Scientist: The target is the bacterial Tol-Pal system protein YbgF: MMQKASYAEATAAFSDFLQRNPNDSLADNARYWLGESYYARSDYPRAAETFLDAYEKNKTGPKAPDTLLKLGMALGKLDKKKEACASFRELSRSFPNATAQIKDKAAQESQRIGCS

The starting antibody Fv, numbered sequentially along each chain, is: VH: EVQLQQSGPELVQPGASVKISCKTSGYNFEKFSVHWVKQSHGKSLEWIGGIDAGDGEASYKQSFKDKATLTVDKSSSTAYMELNSLTSEDSAVYYCATGHYEYWGQGTLVTVSA VL: DILLTQSPAILSVSPGERVSFSCRASQSVETNLHWFQQRINGSPRLLIEYATDLESGIPSRFSGSGSGTDFTLTINSVESEDIADYYCQQNKEDPLTFGSGTKLEIK

The two are predicted to dock like this:
Amino acid sequence: MMQKASYAEATAAFSDFLQRNPNDSLADNARYWLGESYYARSDYPRAAETFLDAYEKNKTGPKAPDTLLKLGMALGKLDKKKEACASFRELSRSFPNATAQIKDKAAQESQRIGCS
Amino acid sequence: EVQLQQSGPELVQPGASVKISCKTSGYNFEKFSVHWVKQSHGKSLEWIGGIDAGDGEASYKQSFKDKATLTVDKSSSTAYMELNSLTSEDSAVYYCATGHYEYWGQGTLVTVSA
Amino acid sequence: DILLTQSPAILSVSPGERVSFSCRASQSVETNLHWFQQRINGSPRLLIEYATDLESGIPSRFSGSGSGTDFTLTINSVESEDIADYYCQQNKEDPLTFGSGTKLEIK
Repeated sequence: MMQKASYAEATAAFSDFLQRNPNDSLADNARYWLGESYYARSDYPRAAETFLDAYEKNKTGPKAPDTLLKLGMALGKLDKKKEACASFRELSRSFPNATAQIKDKAAQESQRIGCS
Repeated sequence: EVQLQQSGPELVQPGASVKISCKTSGYNFEKFSVHWVKQSHGKSLEWIGGIDAGDGEASYKQSFKDKATLTVDKSSSTAYMELNSLTSEDSAVYYCATGHYEYWGQGTLVTVSA
Repeated sequence: DILLTQSPAILSVSPGERVSFSCRASQSVETNLHWFQQRINGSPRLLIEYATDLESGIPSRFSGSGSGTDFTLTINSVESEDIADYYCQQNKEDPLTFGSGTKLEIK
């Protein structure tokens, strides 16, 4: 549930779960959804930090392409061009078989912010 | 400014084929997919397929695999969709769009008249 | 295929009213749900990406919420220019699918 009030409740719940269970089999999904919760609340600094942590803790997981895309988007919201572009390059380099939707969005964002 | 300009309306007989063009400008054509969408009168939008303008690889909704063929011409930054073996069920407006749907063509009306 | 069910089919409201559009997915699309506006004789226009991201140039009276299977588009104070059909679309998995649409009418 991702209503405005429930985003705040979701944030607290995921954060508490991760503090207690950092290596649980559900921890990767929890990190991703924590980042999404911050993003939905327009807390882009916390979203970016959370997505970066999620990627660094599991660079090969099924959520890794989505995580890099959202990290780049959050960094773009923060006007952190260099870092956003690096996230999109890592997505392209490490996940050439990502879905067309993810690749197209990353290309759109790269062009919008002026990545070379 | 990004623009997608589609070819004009088509009035065709059953069994014929039609090729719709989608000329793009204002962005790097080779970095994006082009998607095609069908809208029958009074009905919702239906995804037909998409094509990677860089390598020409296309994907299709299963129901359109034998109906539609997507191609690109990089030198003219133009995407094409050919519809074959037309029936009255193919009468619709057809749109092209960029791969994340931020920009759309104006639509091409295809009317299959018995 | 992921079925997107929009309800109601028609919303008829007065200017200035708050209106909400419902989209329900047959399985989770996470946040990969997008909203489009289509005015009469017009092409679809992207309003909201990823359930909540307002597209550049779209008025702030539009907002989106939800994740998983239940999504809502809201117009806080409807204006006459908002007369249009509204569609949700998922891109979580192929084939990409659209909802059947909700027509907004202004009394």

Colleague: Every structure and outcome here is predicted, and none is measured.

Scientist: The first step is light Y50H + light L96T. Y50, in CDR-L2, rests against the target's K70, M73 and K105, and L96, in CDR-L3, against its Q101. What happens?

Colleague: It ranks far lower, with no reliable pose. Both side chains shrink, which may cost packing, but their effects can't be separated. The start remains the reference.

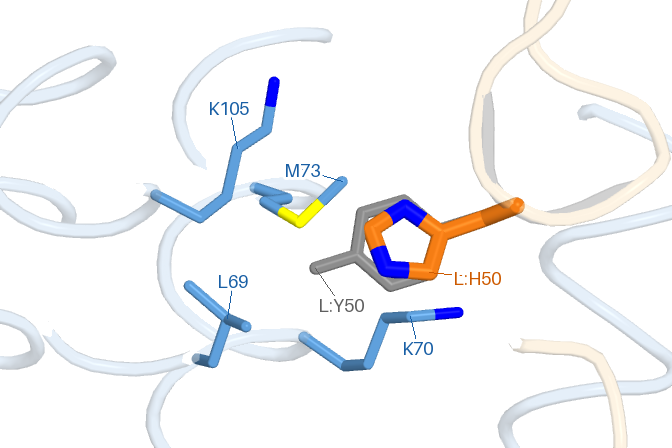
Light Y50H laid onto the earlier pose near target L69, K70, M73 and K105, with the old side chain gray, the new one orange and target residues blue. These views use one predicted model apiece and draw its polar contacts as dashes; the description keeps to bonds found in a majority of the models.

Scientist: What about light E49D? This framework glutamate forms a salt bridge with target K105.

Colleague: The predicted effect is positive, making this the reference. Aspartate keeps the bridge, and its shorter reach may let the chains settle differently. Heavy G26 gains a backbone hydrogen bond to target Q111, light G66 gains one to M2, and heavy E102 packs against Q108, though light Y50 leaves M73.

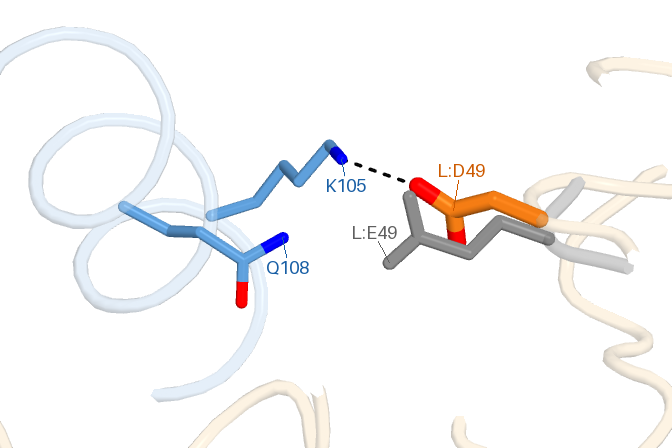
Light E49D with target K105 and Q108.

Scientist: Next is light E30L, in CDR-L1. The glutamate lies against target W33 and pairs with K63.

Colleague: That ranks lower. Leucine still meets W33 but cannot form the salt bridge, so the charge probably matters. Light Y50 also loses target K70, and light G66 its bond to M2.

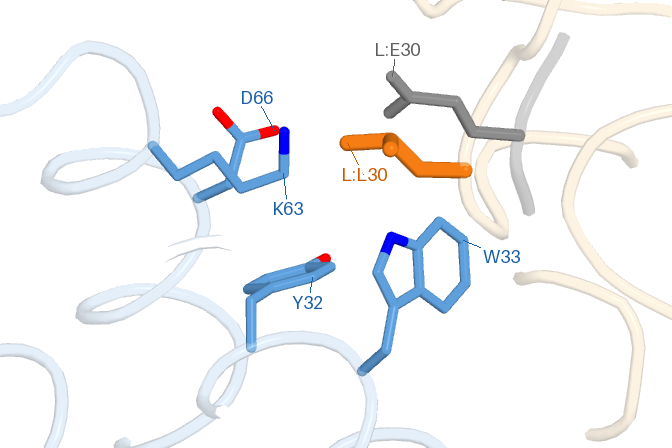
Light E30L with target Y32, W33, K63 and D66.

Scientist: And heavy H100Y + light D53F? H100, in CDR-H3, touches target K105. D53, in CDR-L2, packs and hydrogen-bonds with target Y39 and forms a salt bridge with K77.

Colleague: The predicted effect is strongly negative, and no dependable pose emerges. Phenylalanine can make neither of the aspartate's polar bonds, a plausible cause, though the tyrosine may contribute.

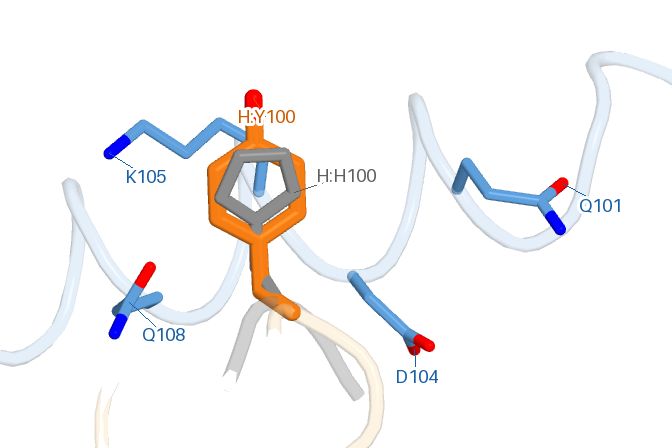
Heavy H100Y with target Q101, D104, K105 and Q108.

Scientist: Light Y50D puts an acid where the ring lies against target K70 and K105. How does it fare?

Colleague: The modelled interaction gets weaker. Aspartate bridges to K70, but light T31 and D94 lose their hydrogen bonds to target E36 and Q101, and light D49 sits near the like-charged target E109. A salt bridge apparently cannot replace the ring's broad contact.

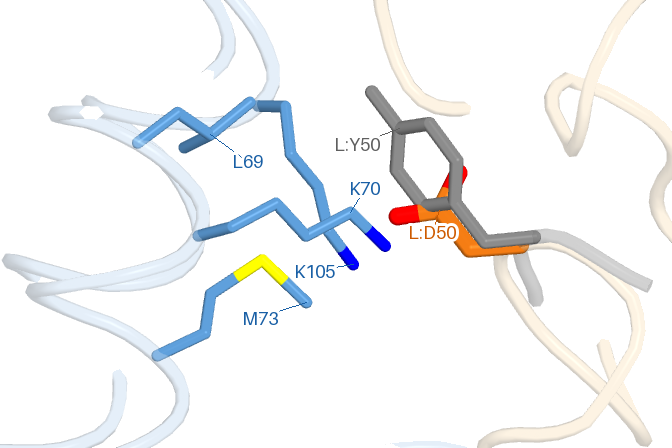
Light Y50D with target L69, K70, M73 and K105.

Scientist: Take heavy H100L + light N91L. The histidine contacts target K105, and N91, in CDR-L3, contacts target Q101.

Colleague: Together they rank lower. Heavy L100 spreads over target D104, K105 and Q108, and light L91 keeps Q101. However, heavy G26, heavy E102 and light Y50 lose contacts with target Q111, Q108 and K70, respectively. Leucines may be a poor match for this polar surface.

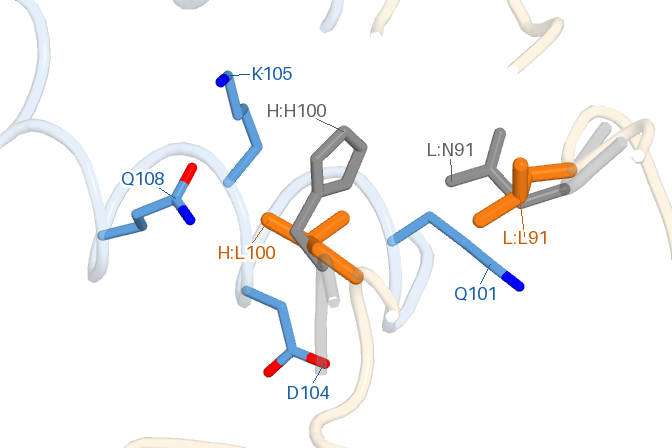
Heavy H100L and light N91L with target Q101, D104, K105 and Q108.

Scientist: How about light T31N + light Y50Q? T31, in CDR-L1, touches target W33 and hydrogen-bonds to E36, while Y50 covers target K70 and K105.

Colleague: The predicted effect is negative. N31 preserves the threonine's contacts, Q50 trades the ring's packing for a hydrogen bond to K70, and light G66 loses its bond to target M2. The missing ring is the likelier cause, though it isn't isolated here.

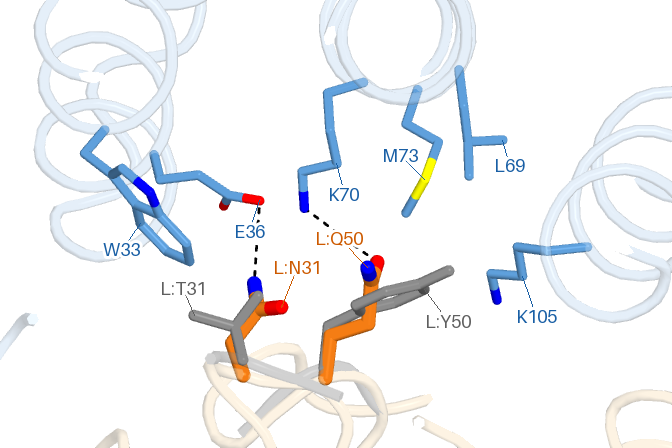
Light Y50Q and light T31N with target W33, E36, L69, K70, M73 and K105.

Scientist: Now heavy Y27W + heavy S33N, both in CDR-H1. Y27 only grazes target Q111, while S33 hydrogen-bonds to target D104 through backbone and side chain.

Colleague: This ranks much lower, and the antibody docks differently. W27 lands on target P45, R46 and L78, and N33 bonds to D79. Either larger side chain might disfavor the original arrangement.

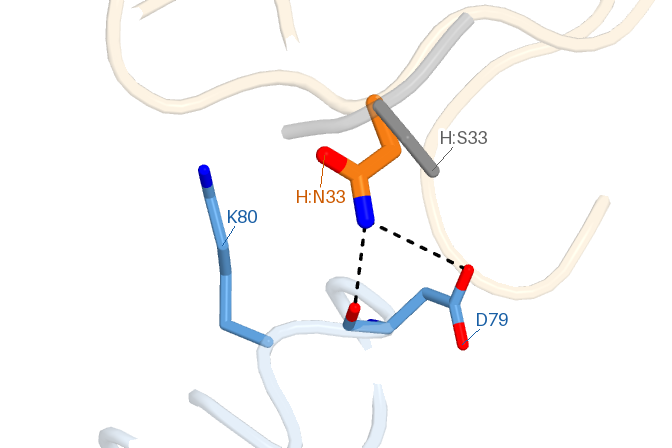
Heavy S33N with target D79 and K80, the old binder laid onto the new pose.

Scientist: What of heavy Y27H + light T52L? Y27 has that marginal contact with target Q111, and T52, in CDR-L2, sits against target Y7.

Colleague: The modelled interaction gets stronger, and both mutations enter the reference. H27 still just brushes Q111, while L52 packs against target A40. Leucine against alanine is a reasonable hydrophobic match, but neither mutation can take sole credit.

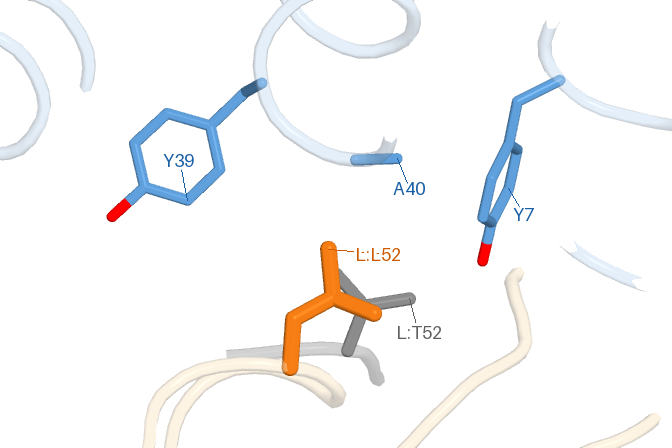
Light T52L with target Y7, Y39 and A40.

Scientist: Then comes heavy S33R + light D53E. The serine bonds to target D104, and the aspartate to target Y39 and K77.

Colleague: The pair ranks far lower. E53 keeps its partners and adds target M73. R33 reaches target A100 but holds D104 only through its backbone, forming no salt bridge. Heavy Y103 gains target Q108, while light T31 loses its bond to E36. Longer side chains may disturb the fit, but the contacts don't explain so large a drop.

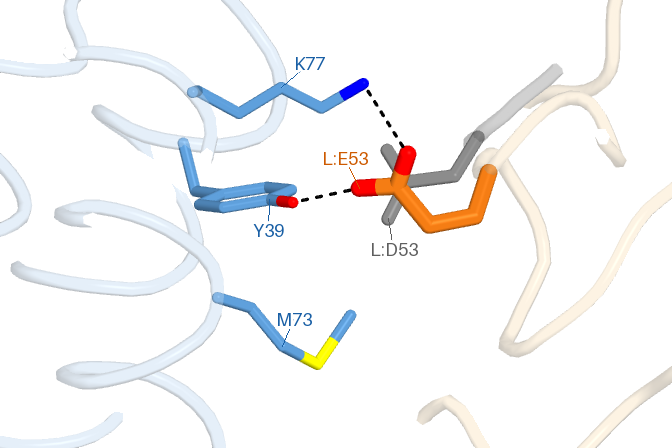
Light D53E with target Y39, M73 and K77.

Scientist: And light D49Q? The aspartate pairs with target K105 but is also close to the acidic E109.

Colleague: The modelled interaction gets much weaker. Glutamine packs and hydrogen-bonds with K105 without the charge attraction, and light D53 loses its bridge to target K77. Since glutamate and aspartate both form the K105 bridge, negative charge seems worth more here than relief from E109.

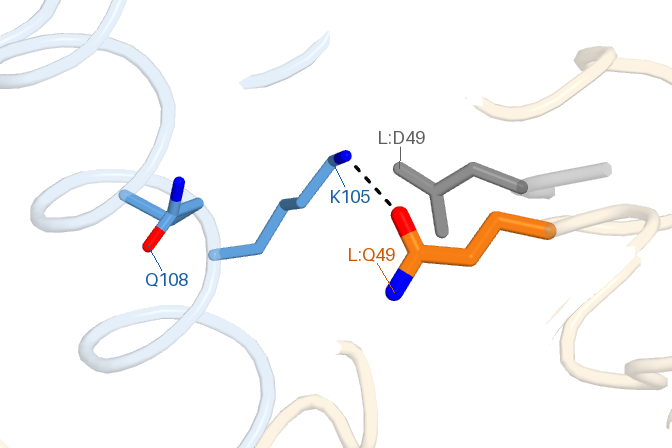
Light D49Q with target K105 and Q108.

Scientist: What does light D53L do alone, at the position holding target Y39 and K77?

Colleague: It ranks far lower and yields no trustworthy pose. Leucine can offer neither a hydrogen bond to Y39 nor a charge to K77, which suggests those interactions help anchor the complex.

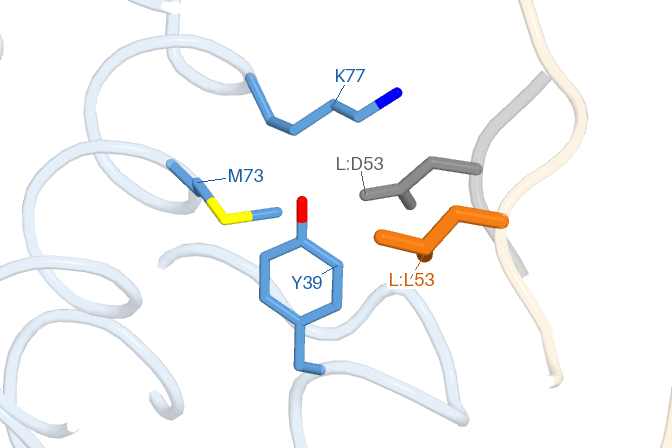
Light D53L with target Y39, M73 and K77.

Scientist: Consider heavy G99T + light L52S. G99, in CDR-H3, scarcely reaches target D104, and L52 rests on target A40.

Colleague: The predicted effect is sharply negative, with the pose uncertain. Threonine may crowd the loop, or serine may give up useful packing, or both.

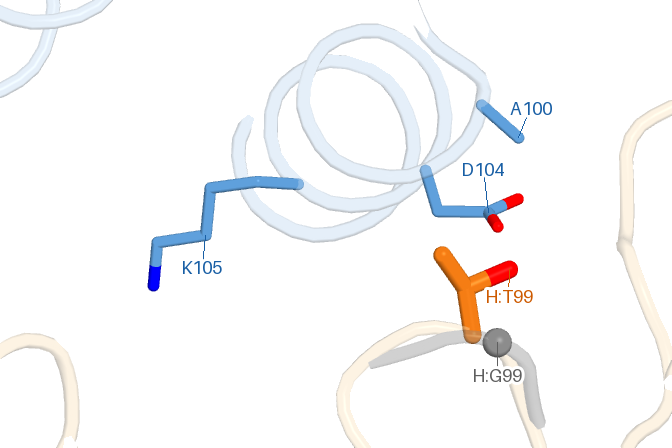
Heavy G99T laid onto the earlier pose near target A100, D104 and K105.

Scientist: Heavy G99R by itself places a positive charge at that faint contact with target D104. What is the result?

Colleague: It ranks much lower, without a credible pose. A nearby acid doesn't guarantee a salt bridge. The loop probably needs glycine's small size or backbone freedom, which would also fit the threonine result.

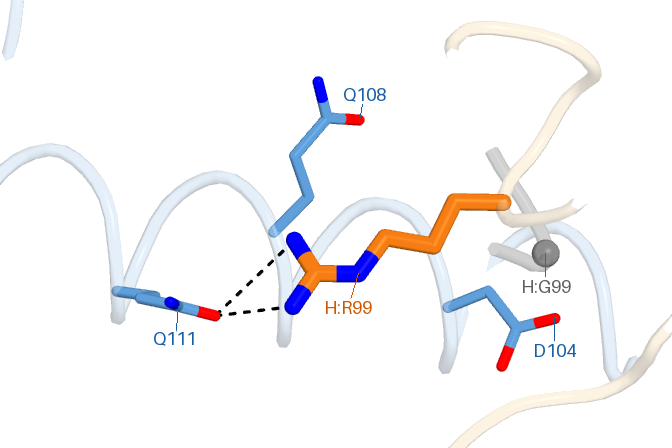
Heavy G99R with target D104, Q108 and Q111.

Scientist: What about light E55Q + light D94N? E55, in CDR-L2, forms a salt bridge with target R112, and D94, in CDR-L3, hydrogen-bonds to target Q101.

Colleague: This ranks higher and becomes the reference. Both bonds disappear, leaving Q55 and N94 only slight contact with target Q108 and Q101. An unfavorable approach of light K92 to target K63 also goes. That may help, but the contacts don't clearly explain the gain or assign it to either mutation.

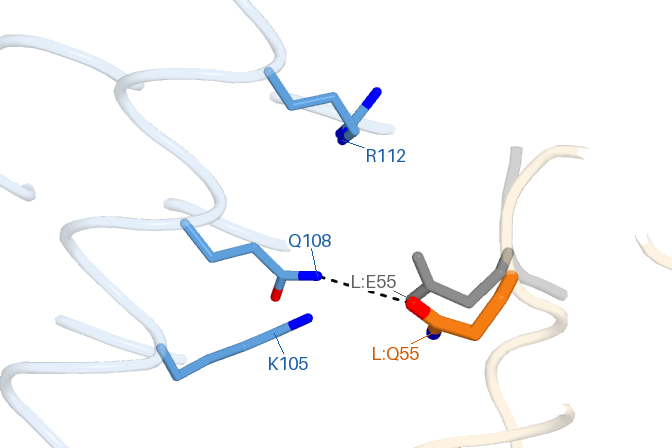
Light E55Q with target K105, Q108 and R112.

Scientist: Next, heavy H100K + light L52F. The histidine lies on target K105 and the leucine on target A40.

Colleague: The predicted effect is strongly negative, and the pose is unresolved. Lysine could repel K105, and phenylalanine could be too bulky beside A40. Either might be responsible.

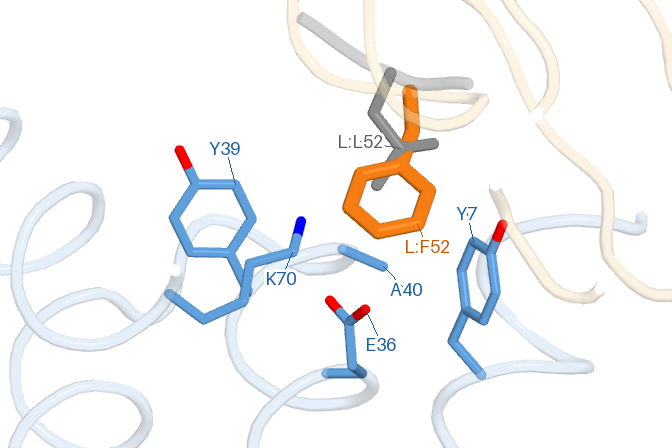
Light L52F with target Y7, E36, Y39, A40 and K70.

Scientist: How does heavy S33A fare, given the serine's backbone and side-chain bonds to target D104?

Colleague: The modelled interaction gets weaker. Alanine retains only the backbone bond, and heavy H100 replaces heavy E102 in packing against target Q108. This single mutation suggests the hydroxyl itself is useful.

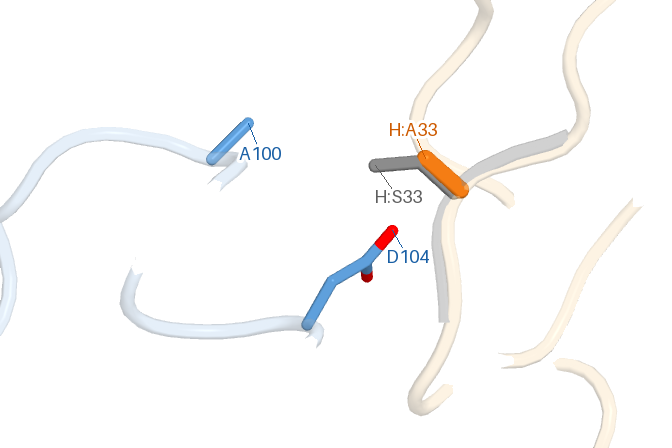
Heavy S33A with target A100 and D104.

Scientist: And light Y50D on the current reference, where the ring spans target K70, M73 and K105?

Colleague: It ranks far lower. Aspartate now pairs with K105, while light T31 loses a hydrogen bond to target K70 and light D53 its bridge to K77. Heavy H100 gains target Q108, but light D49 again approaches E109. Whichever lysine the acid finds, it seems a poor substitute for tyrosine.

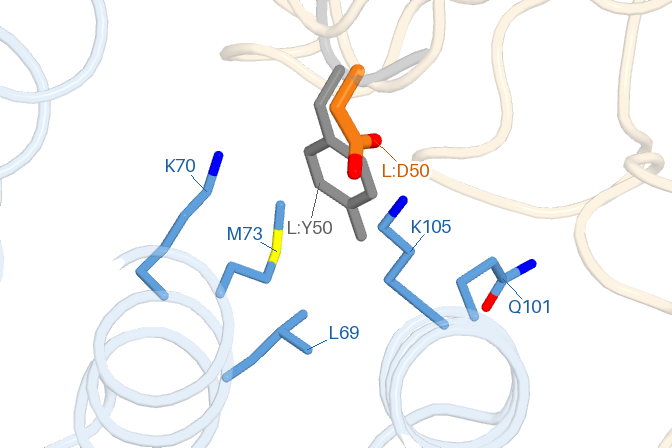
Light Y50D with target L69, K70, M73, Q101 and K105.

Scientist: Which design is best overall?

Colleague: The one carrying heavy Y27H + light E49D + light T52L + light E55Q + light D94N. It ranks far higher than the start, with a confidently predicted interface: VH: EVQLQQSGPELVQPGASVKISCKTSGHNFEKFSVHWVKQSHGKSLEWIGGIDAGDGEASYKQSFKDKATLTVDKSSSTAYMELNSLTSEDSAVYYCATGHYEYWGQGTLVTVSA VL: DILLTQSPAILSVSPGERVSFSCRASQSVETNLHWFQQRINGSPRLLIDYALDLQSGIPSRFSGSGSGTDFTLTINSVESEDIADYYCQQNKENPLTFGSGTKLEIK

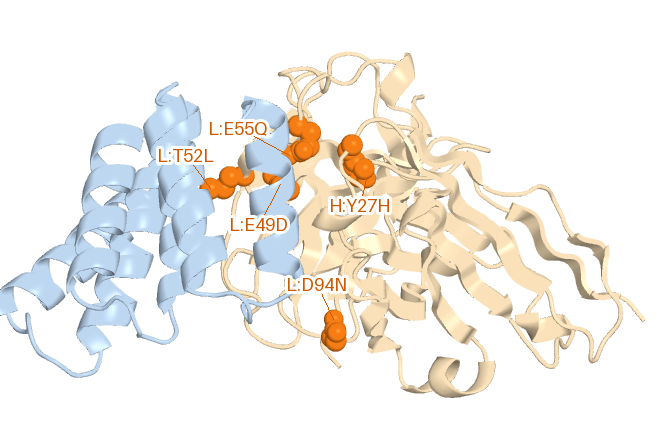
The final complex, with the target pale blue, the binder pale orange and side chains that differ from the start as orange spheres.

Scientist: So what does this target want from a binder?

Colleague: The predictions favor acids facing lysines on its helices: light E30 at K63, light D49 at K105, and light D53 at K77, where it also bonds to Y39. They favor tyrosine at light 50 across target K70, M73 and K105, serine at heavy 33 for target D104, and glycine at heavy 99. Leucine at light 52 and histidine at heavy 100 look worth keeping, though they change only in paired mutations. Light T31 on target W33 and K70, light N91 on Q101, and heavy F32 and E102 around Q108 complete the main contacts.

The predictions argue against neutralizing those three acids, swapping the tyrosine for a smaller polar residue, or adding bulk at heavy 33 or 99. Not every acid is needed, however, since the design ranks higher with amides at both light 55 and 94.